Design review of a nanobody against the sulfur relay protein TusB/DsrH

The starting design is a 113-residue nanobody that sits against a helical patch, a strand and nearby loops of TusB/DsrH from Simiduia. All structures and binding verdicts here come from computation, not from experiment.

Target: MNALHLLNRTREHPAFSQCLRTAPGNTLLLLADAVYELQDANSPLWRLAGTRLLALEPDILARGVAPANAVESLSYDDFVLLTTQHRPIVSWY

Starting design: DVQLQASGGGSVQAGGSLRLSCVASQNIDSFDFIGWYRQVPGSQRERVALILRYGTDYAGSVEGRFTISRDNAKNSIYLQMNNLKPEDSAVYYCRALAYKTYWGQGTQVTVSS

Predicted complex (target, then binder):
């Protein structure tokens, strides 16, 4: 039972680095503008040890994001289900 | 990688029953969720029933008629389908969400009037 971290910021925001400090060992779901990080093959998000990295598919599609590496994307329906399966849920905005 | 092996499909008359099985290559508790989806030609796959960490989820159209269950010792889940209707005819897929999404092969369910 791992925490679910929700991140909607890119690297220029303090919430981004704060999230990356605490997400290892847990699940990290990228939302909104945070999905832009996936375009950069050098993003620190690709190197988080023990972290399951997910992204919200509608946000990827709406922004035309082409991920630099393989990443699992979730529908809105999957996202709702995921939030019922994790405790705690921590939002980083 | 996770392997999901589904079985138990077939043909029955309306009002009949079928039981689907899905065997996973790892412990059921390792998934965020696992369960059954179905698809008729020309439509998107729709959720039928899921085992969640804290309970189960059923589509409204099957609630009261279908029961999902698990056998952790066999890494298996089952869908007991009772009082089947022609609109239940579809290809049924086992799906699990873990590191990523995994789908089993479909098993055809056909319900005749």
């Amino acid at each position: 039972m791992n925490a679910l971290h929700l991140l909607n910021r890119t690297r220029e925001h303090p919430a981004f680095s704060q999230c990356l400090r605490t997400a290892p060992g847990n699940t990290l779901l990228l939302l909104a503008d945070a999905v832009y990080e996936l375009q950069d093959a050098n993003s620190p998000l690709w190197r988080l040890a023990g972290t399951r990295l997910l992204a919200l598919e509608p946000d990827i599609l709406a922004r035309g994001v082409a991920p630099a590496n393989a990443v699992e994307s979730l529908s809105y329906d999957d996202f709702v289900l995921l939030t019922t399966q994790h405790r705690p849920i921590v939002s980083w905005y | 990688d996770v392997q999901l092996q589904a079985s138990g499909g077939g043909s029955v008359q309306a009002g009949g029953s079928l039981r689907l099985s899905c065997v996973a290559s790892q412990n059921i508790d390792s998934f965020d969720f696992i369960g059954w989806y179905r698809q008729v030609p020309g439509s998107q796959r729709e959720r039928v029933a899921l085992i969640l960490r804290y309970g189960t989820d059923y589509a409204g159209s099957v609630e009261g008629r279908f029961t999902i269950s698990r056998d952790n010792a066999k890494n298996s889940i089952y869908l007991q389908m009772n009082n089947l209707k022609p609109e239940d005819s579809a290809v049924y897929y086992c799906r699990a969400l873990a590191y990523k999404t995994y789908w089993g092969q479909g098993t055809q369910v056909t319900v005749s009037s």

Numbering is sequential along each chain, not by an antibody scheme. In the binder's CDR1, D32 forms a salt bridge with target R52, hydrogen bonds to H86 and touches L82, while F33 rests on target L81. In CDR2, L50 meets target L81, L52 meets target Q85, and R53 reaches target M1 and Q85. In CDR3, R95 pairs with target D78, L97 lies against target L74, A98 and Y99 engage target R52, and K100 and T101 engage target E72.

Trial 1. With K100S and T101H, the design is predicted to bind more weakly than the start. The lysine lies against target E72, and the threonine hydrogen bonds to it, partly through backbone. Serine has less reach and no positive charge, which may suit this acidic spot less well, but the variant cannot be placed reliably. The start remains the incumbent.

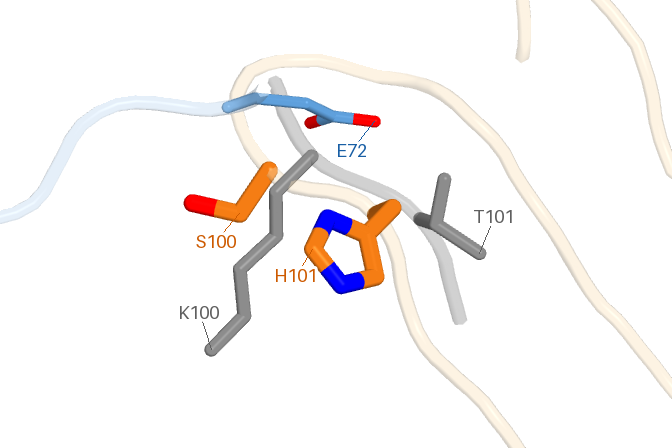
K100S and T101H beside target E72, with old side chains in gray, new ones in orange and target residues in blue. Each close-up shows one of several predicted models, with close polar atoms joined by dashes; the text follows the consensus of the predictions, so the two can differ.

Trial 2. F33W and K100R give a better predicted binder, which becomes the incumbent. Where phenylalanine touches only target L81, tryptophan spans D78, L81 and L82. Binder R100 rests on target E72 as the lysine does. Binder D32 and L50 lose their packing on target L82 and L81, respectively. The larger ring plausibly covers the helical leucines better, though the two replacements are not tested apart.

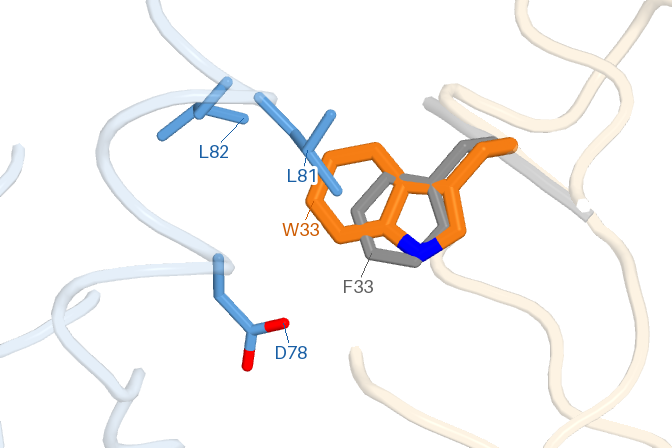
F33W with target D78, L81 and L82.

Trial 3. The variant carrying D32F, L52I and Y54W is predicted to bind far more weakly. Phenylalanine cannot reproduce the aspartate's polar bonds to target R52 and H86. In the incumbent, binder L52 only grazes the target, while Y54 lies on target Q85 and makes a backbone hydrogen bond to it. No dependable pose emerges, so the lost charge pair is only a suspect.

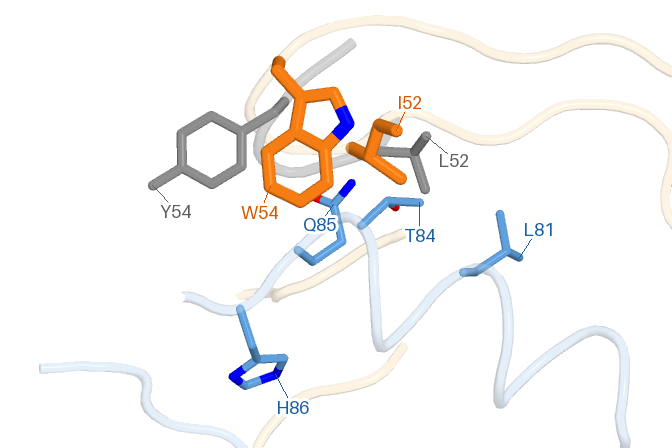
Y54W and L52I, overlaid on the incumbent's pose, near target L81, T84, Q85 and H86.

Trial 4. Combining W33F, Y54D and Y99D makes a much poorer predicted binder. The ring over the target leucines shrinks, and the tyrosines against target Q85 and R52 become short acids. Losing so much aromatic surface is a reasonable explanation, although the new contacts are uncertain.

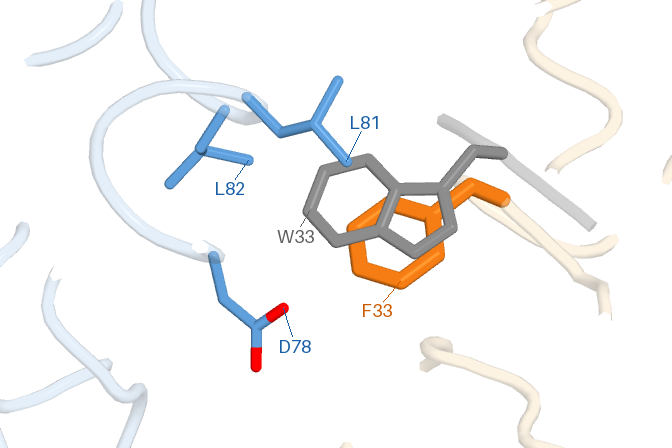
W33F beside target D78, L81 and L82.

Trial 5. Predicted binding is far weaker after D32E, Y54T and R95Y. Glutamate keeps the charge that pairs with target R52 but extends it by one carbon, threonine offers target Q85 less surface, and tyrosine cannot form the salt bridge to target D78. Without a credible placement of the variant, any of these could be responsible.

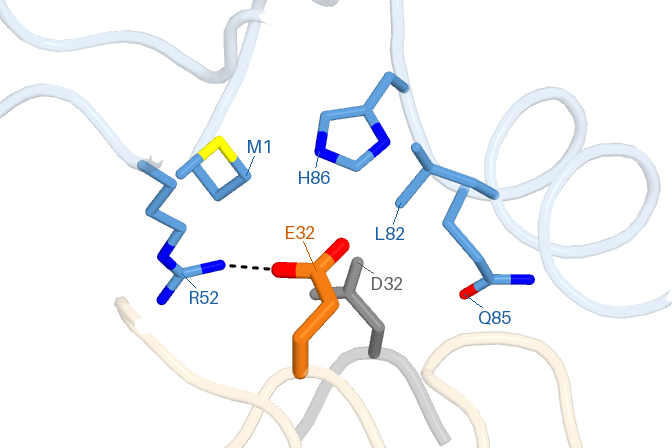
D32E among target M1, R52, L82, Q85 and H86.

Trial 6. L52R with Y54G yields a much poorer predicted binder. A leucine that just brushes target L81 and Q85 becomes long and charged, and glycine removes the ring lying on target Q85. Glycine might also loosen CDR2, but the modelled complex is too uncertain to show this.

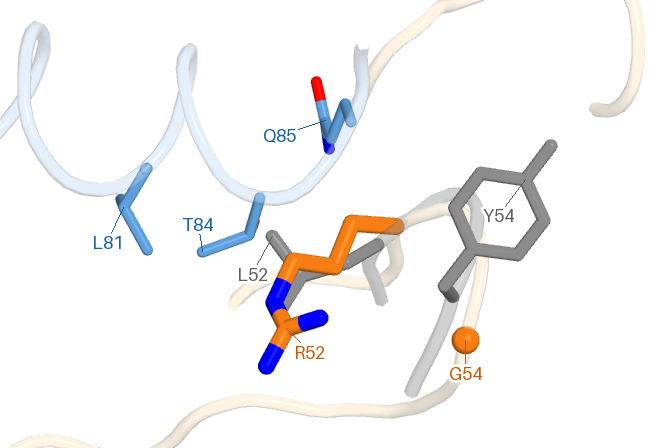
Binder replacements L52R and Y54G near target L81, T84 and Q85.

Trial 7. With D32L, R53G and R95W, the nanobody is predicted to bind far more weakly. The side chains that form salt bridges with target R52 and D78 both turn hydrophobic. Glycine could in principle keep binder R53's backbone hydrogen bond to target Q85, so the lost charges seem the likelier cause, though no trustworthy pose supports this.

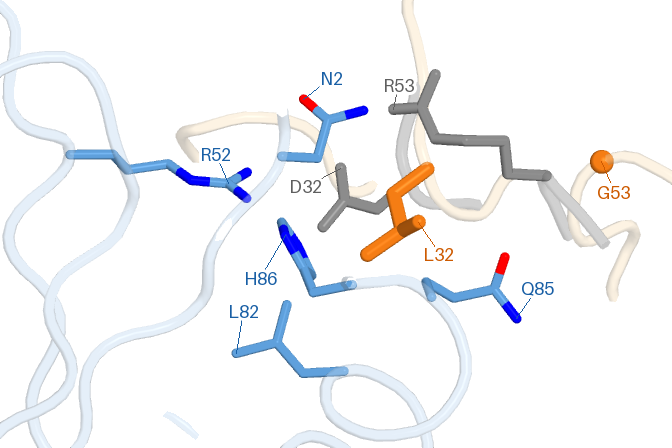
D32L and R53G, superposed on the incumbent's pose, with target R52, L82, Q85 and H86.

Trial 8. D32E and L97I produce a poorer predicted binder. Both replacements are conservative, yet the variant finds no settled position. The aspartate's bonds to target R52 and H86 may depend on its short reach. Alternatively, isoleucine's earlier branch may fit badly where the leucine skims target R52 and L82.

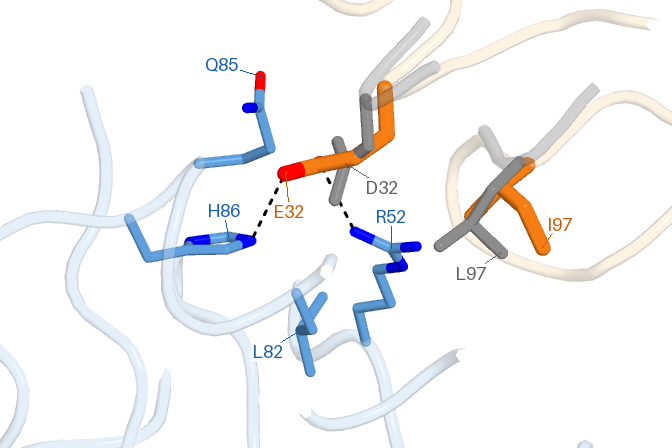
D32E and L97I with target R52, L82, Q85 and H86.

Trial 9. The combination D32S, W33I and R53M is predicted to bind more weakly. Serine has no charge to offer target R52, and isoleucine lacks the broad face that covers target D78, L81 and L82. Methionine need not disturb the backbone bond to target Q85. These are chemical expectations, since the variant's placement is unresolved.

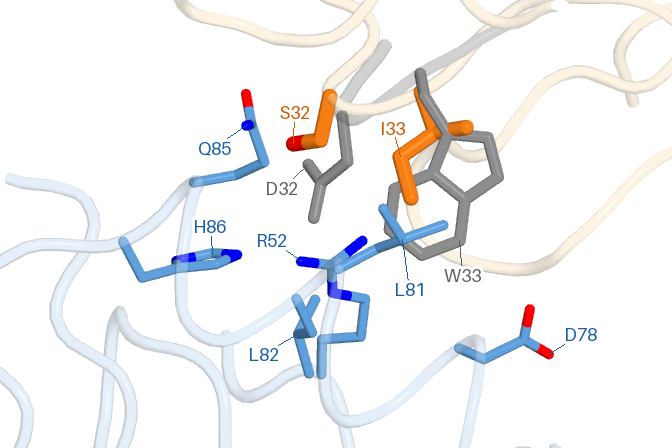
D32S and W33I, laid onto the incumbent's pose, near target R52, D78, L81, L82 and H86.

Trial 10. D32Y, L50Y and R53G leave a far poorer predicted binder. One tyrosine displaces the acid paired with target R52, another adds bulk at the edge of target L81, and glycine frees the backbone that bonds to target Q85. Lost charge and crowding are both possible, with no reliable geometry to distinguish them.

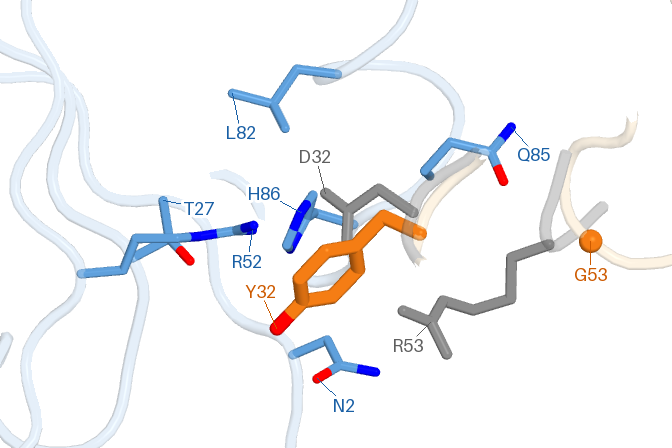
D32Y and R53G, overlaid on the incumbent's pose, with target R52, L82, Q85 and H86.

Trial 11. A design with L52S, Y99R and T101E is predicted to bind much more weakly. Serine trims a marginal contact with target L81 and Q85, arginine replaces the ring on target R52, and a long acid replaces the threonine bonded to target E72. Facing one arginine with another may be costly, but the new arrangement is not well defined.

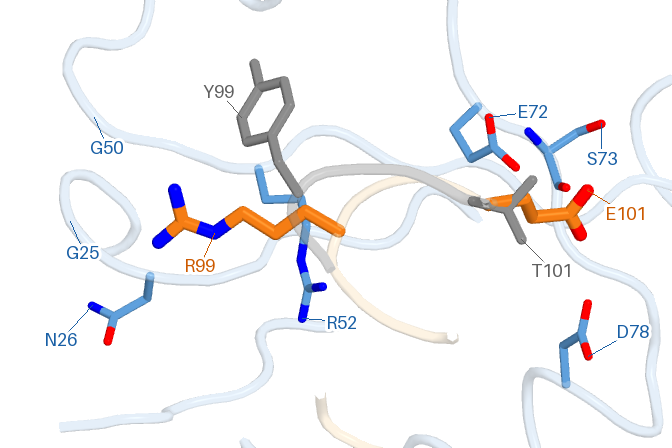
Y99R and T101E, superposed on the incumbent's pose, near target G50, R52, E72 and S73.

Trial 12. With R53Y, D57N and Y99W, the design is predicted to bind far more tightly and becomes the incumbent. Binder Y53 keeps the backbone bond to target Q85 and adds packing against M1. Binder W99 covers target T51 as well as R52, whose flat charged group suits an aromatic partner. Target M1 also gains a contact from binder D32 and a hydrogen bond to its backbone from binder Y54. Binder position 57 makes no lasting contact in either form. Wider coverage at both sites probably helps, though the credit cannot be divided.

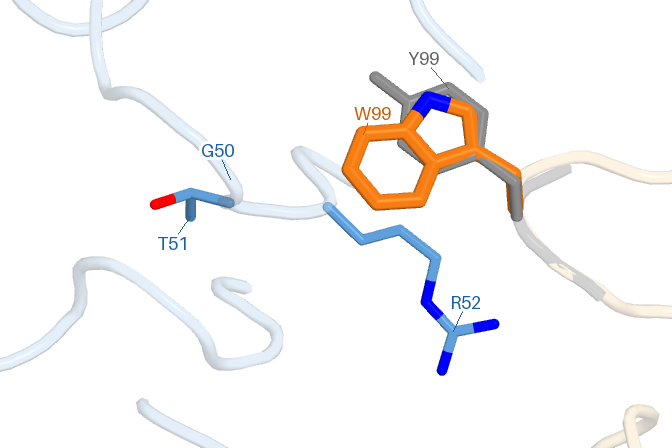
Y99W with target G50, T51 and R52.

Trial 13. F31L, Y53F and T101R make a much poorer predicted binder, and the pose shifts. Binder position 31 loses its faint touch on target M1. Binder F53 retains the backbone bond to target Q85 but leaves M1 for R52, Q85 and H86, while binder R101 bonds to the backbone of target V71 instead of E72. Binder D32 loses target M1 and H86, and binder Y54 trades its hydrogen bond to M1 for packing. New contacts from binder Y37 to target D78 and binder N57 to target L81 apparently do not compensate.

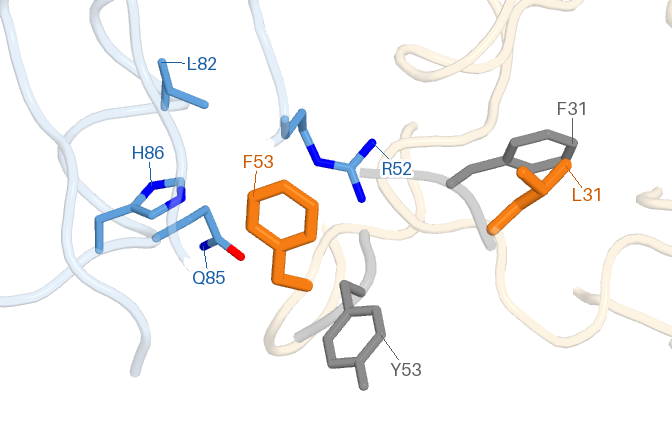
Y53F and F31L near target R52, L82, Q85 and H86, with the incumbent laid onto the new pose.

Trial 14. Predicted binding weakens greatly with Y54F and L97N. Phenylalanine lacks the hydroxyl that can bond to the backbone of target M1, and asparagine puts a polar group where leucine lightly meets target R52, L74 and L82. Either could matter, and the variant has no convincing pose to inspect.

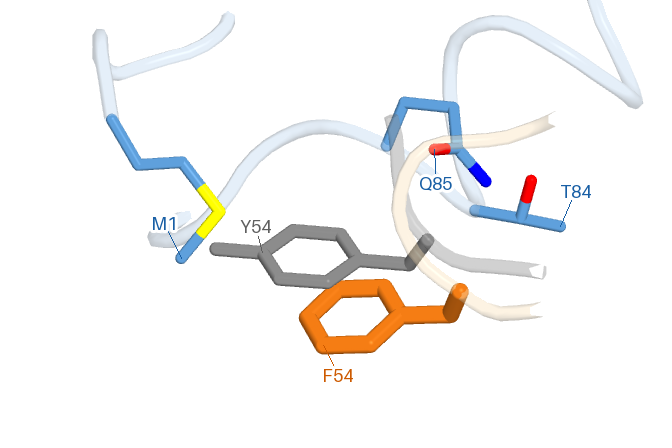
Y54F beside target M1, T84 and Q85.

Trial 15. D29N, A98G and T101D give a better predicted binder, and all three carry forward. Binder position 29 still has no steady target contact, and G98 preserves the backbone hydrogen bond to target R52. Binder D101 gives up the threonine's hydrogen bonds and sits against target E72, acid beside acid. That would ordinarily be unfavorable, so the contacts do not explain the gain.

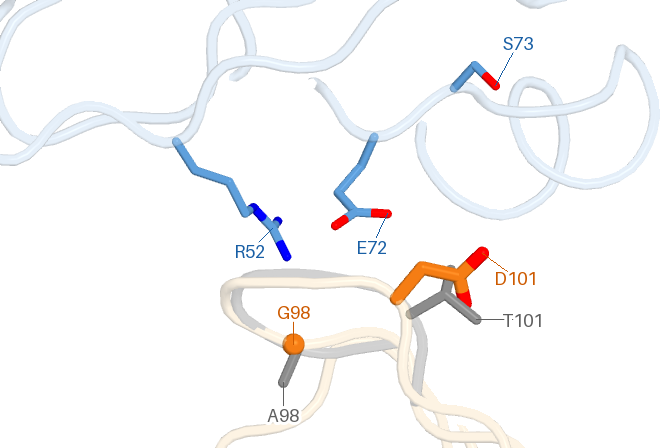
T101D and A98G with target R52, E72 and S73.

Trial 16. The variant with Y54D, G98R and D101S is predicted to bind far more weakly. Binder D54 scarcely reaches target Q85 and loses the hydrogen bonds to it and to M1. Binder R98 keeps the backbone bond to target R52, but neighboring W99 lifts off target G50 and T51. These losses seem to outweigh the hydrogen bonds that binder S101 restores to target E72 and the renewed packing of binder L50 on target L81.

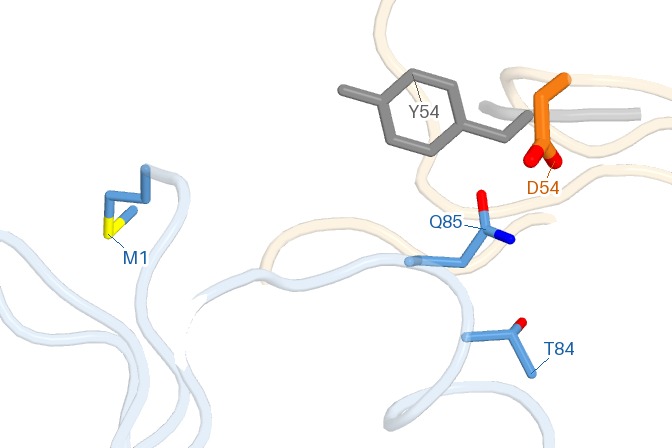
Y54D near target M1, T84 and Q85.

Trial 17. R95Y with W99Y results in a much poorer predicted binder. The first removes the positive partner of target D78, and the second shrinks the ring spanning target G50, T51 and R52. Both plausibly loosen CDR3's hold, although the variant cannot be positioned with confidence.

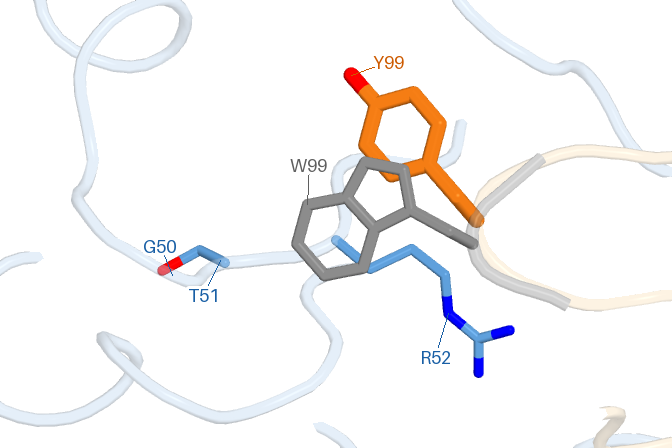
W99Y, overlaid on the incumbent's pose, with target G50, T51 and R52.

The best design overall is the incumbent from trial 15, carrying D29N, F33W, R53Y, D57N, A98G, Y99W, K100R and T101D. It is predicted to bind far more tightly than the start, with a confidently modelled interface.

Final design: DVQLQASGGGSVQAGGSLRLSCVASQNINSFDWIGWYRQVPGSQRERVALILYYGTNYAGSVEGRFTISRDNAKNSIYLQMNNLKPEDSAVYYCRALGWRDYWGQGTQVTVSS

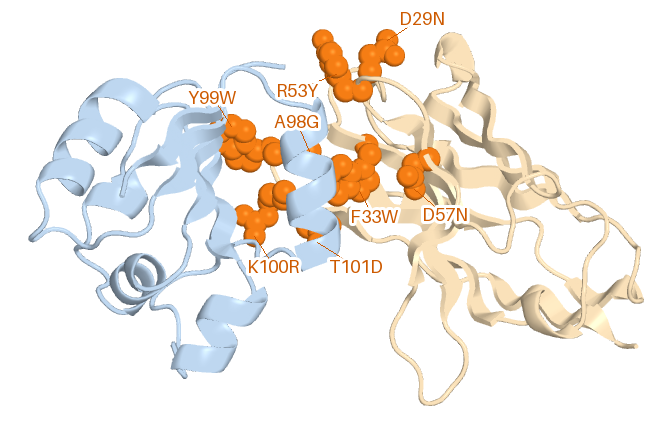
The final complex, with the target in pale blue, the binder in pale orange and side chains that differ from the start as orange spheres.

The predictions favor broad aromatic contacts held between complementary charges. On the binder, W33 covers target D78, L81 and L82, W99 covers target G50, T51 and R52, and tyrosines at 53 and 54 engage target M1 and Q85. A short acid at binder 32 meets target R52 and H86, while arginines at 95 and 100 pair with target D78 and E72. Framework R47, never varied, pairs with target D77 and touches L81. Binder L97 supplies a hydrophobic contact with target L74, and a small residue suffices for the backbone bond at binder 98.

The predictions disfavor variants that replace binder D32, Y54 or R95, even conservatively in the first two cases, or that shrink the tryptophans at 33 and 99. Hydrogen bonds from binder 101 to target E72 appear dispensable. Because every trial combines replacements, these preferences are inferred from patterns, but they point toward keeping the salt bridges and the large rings together.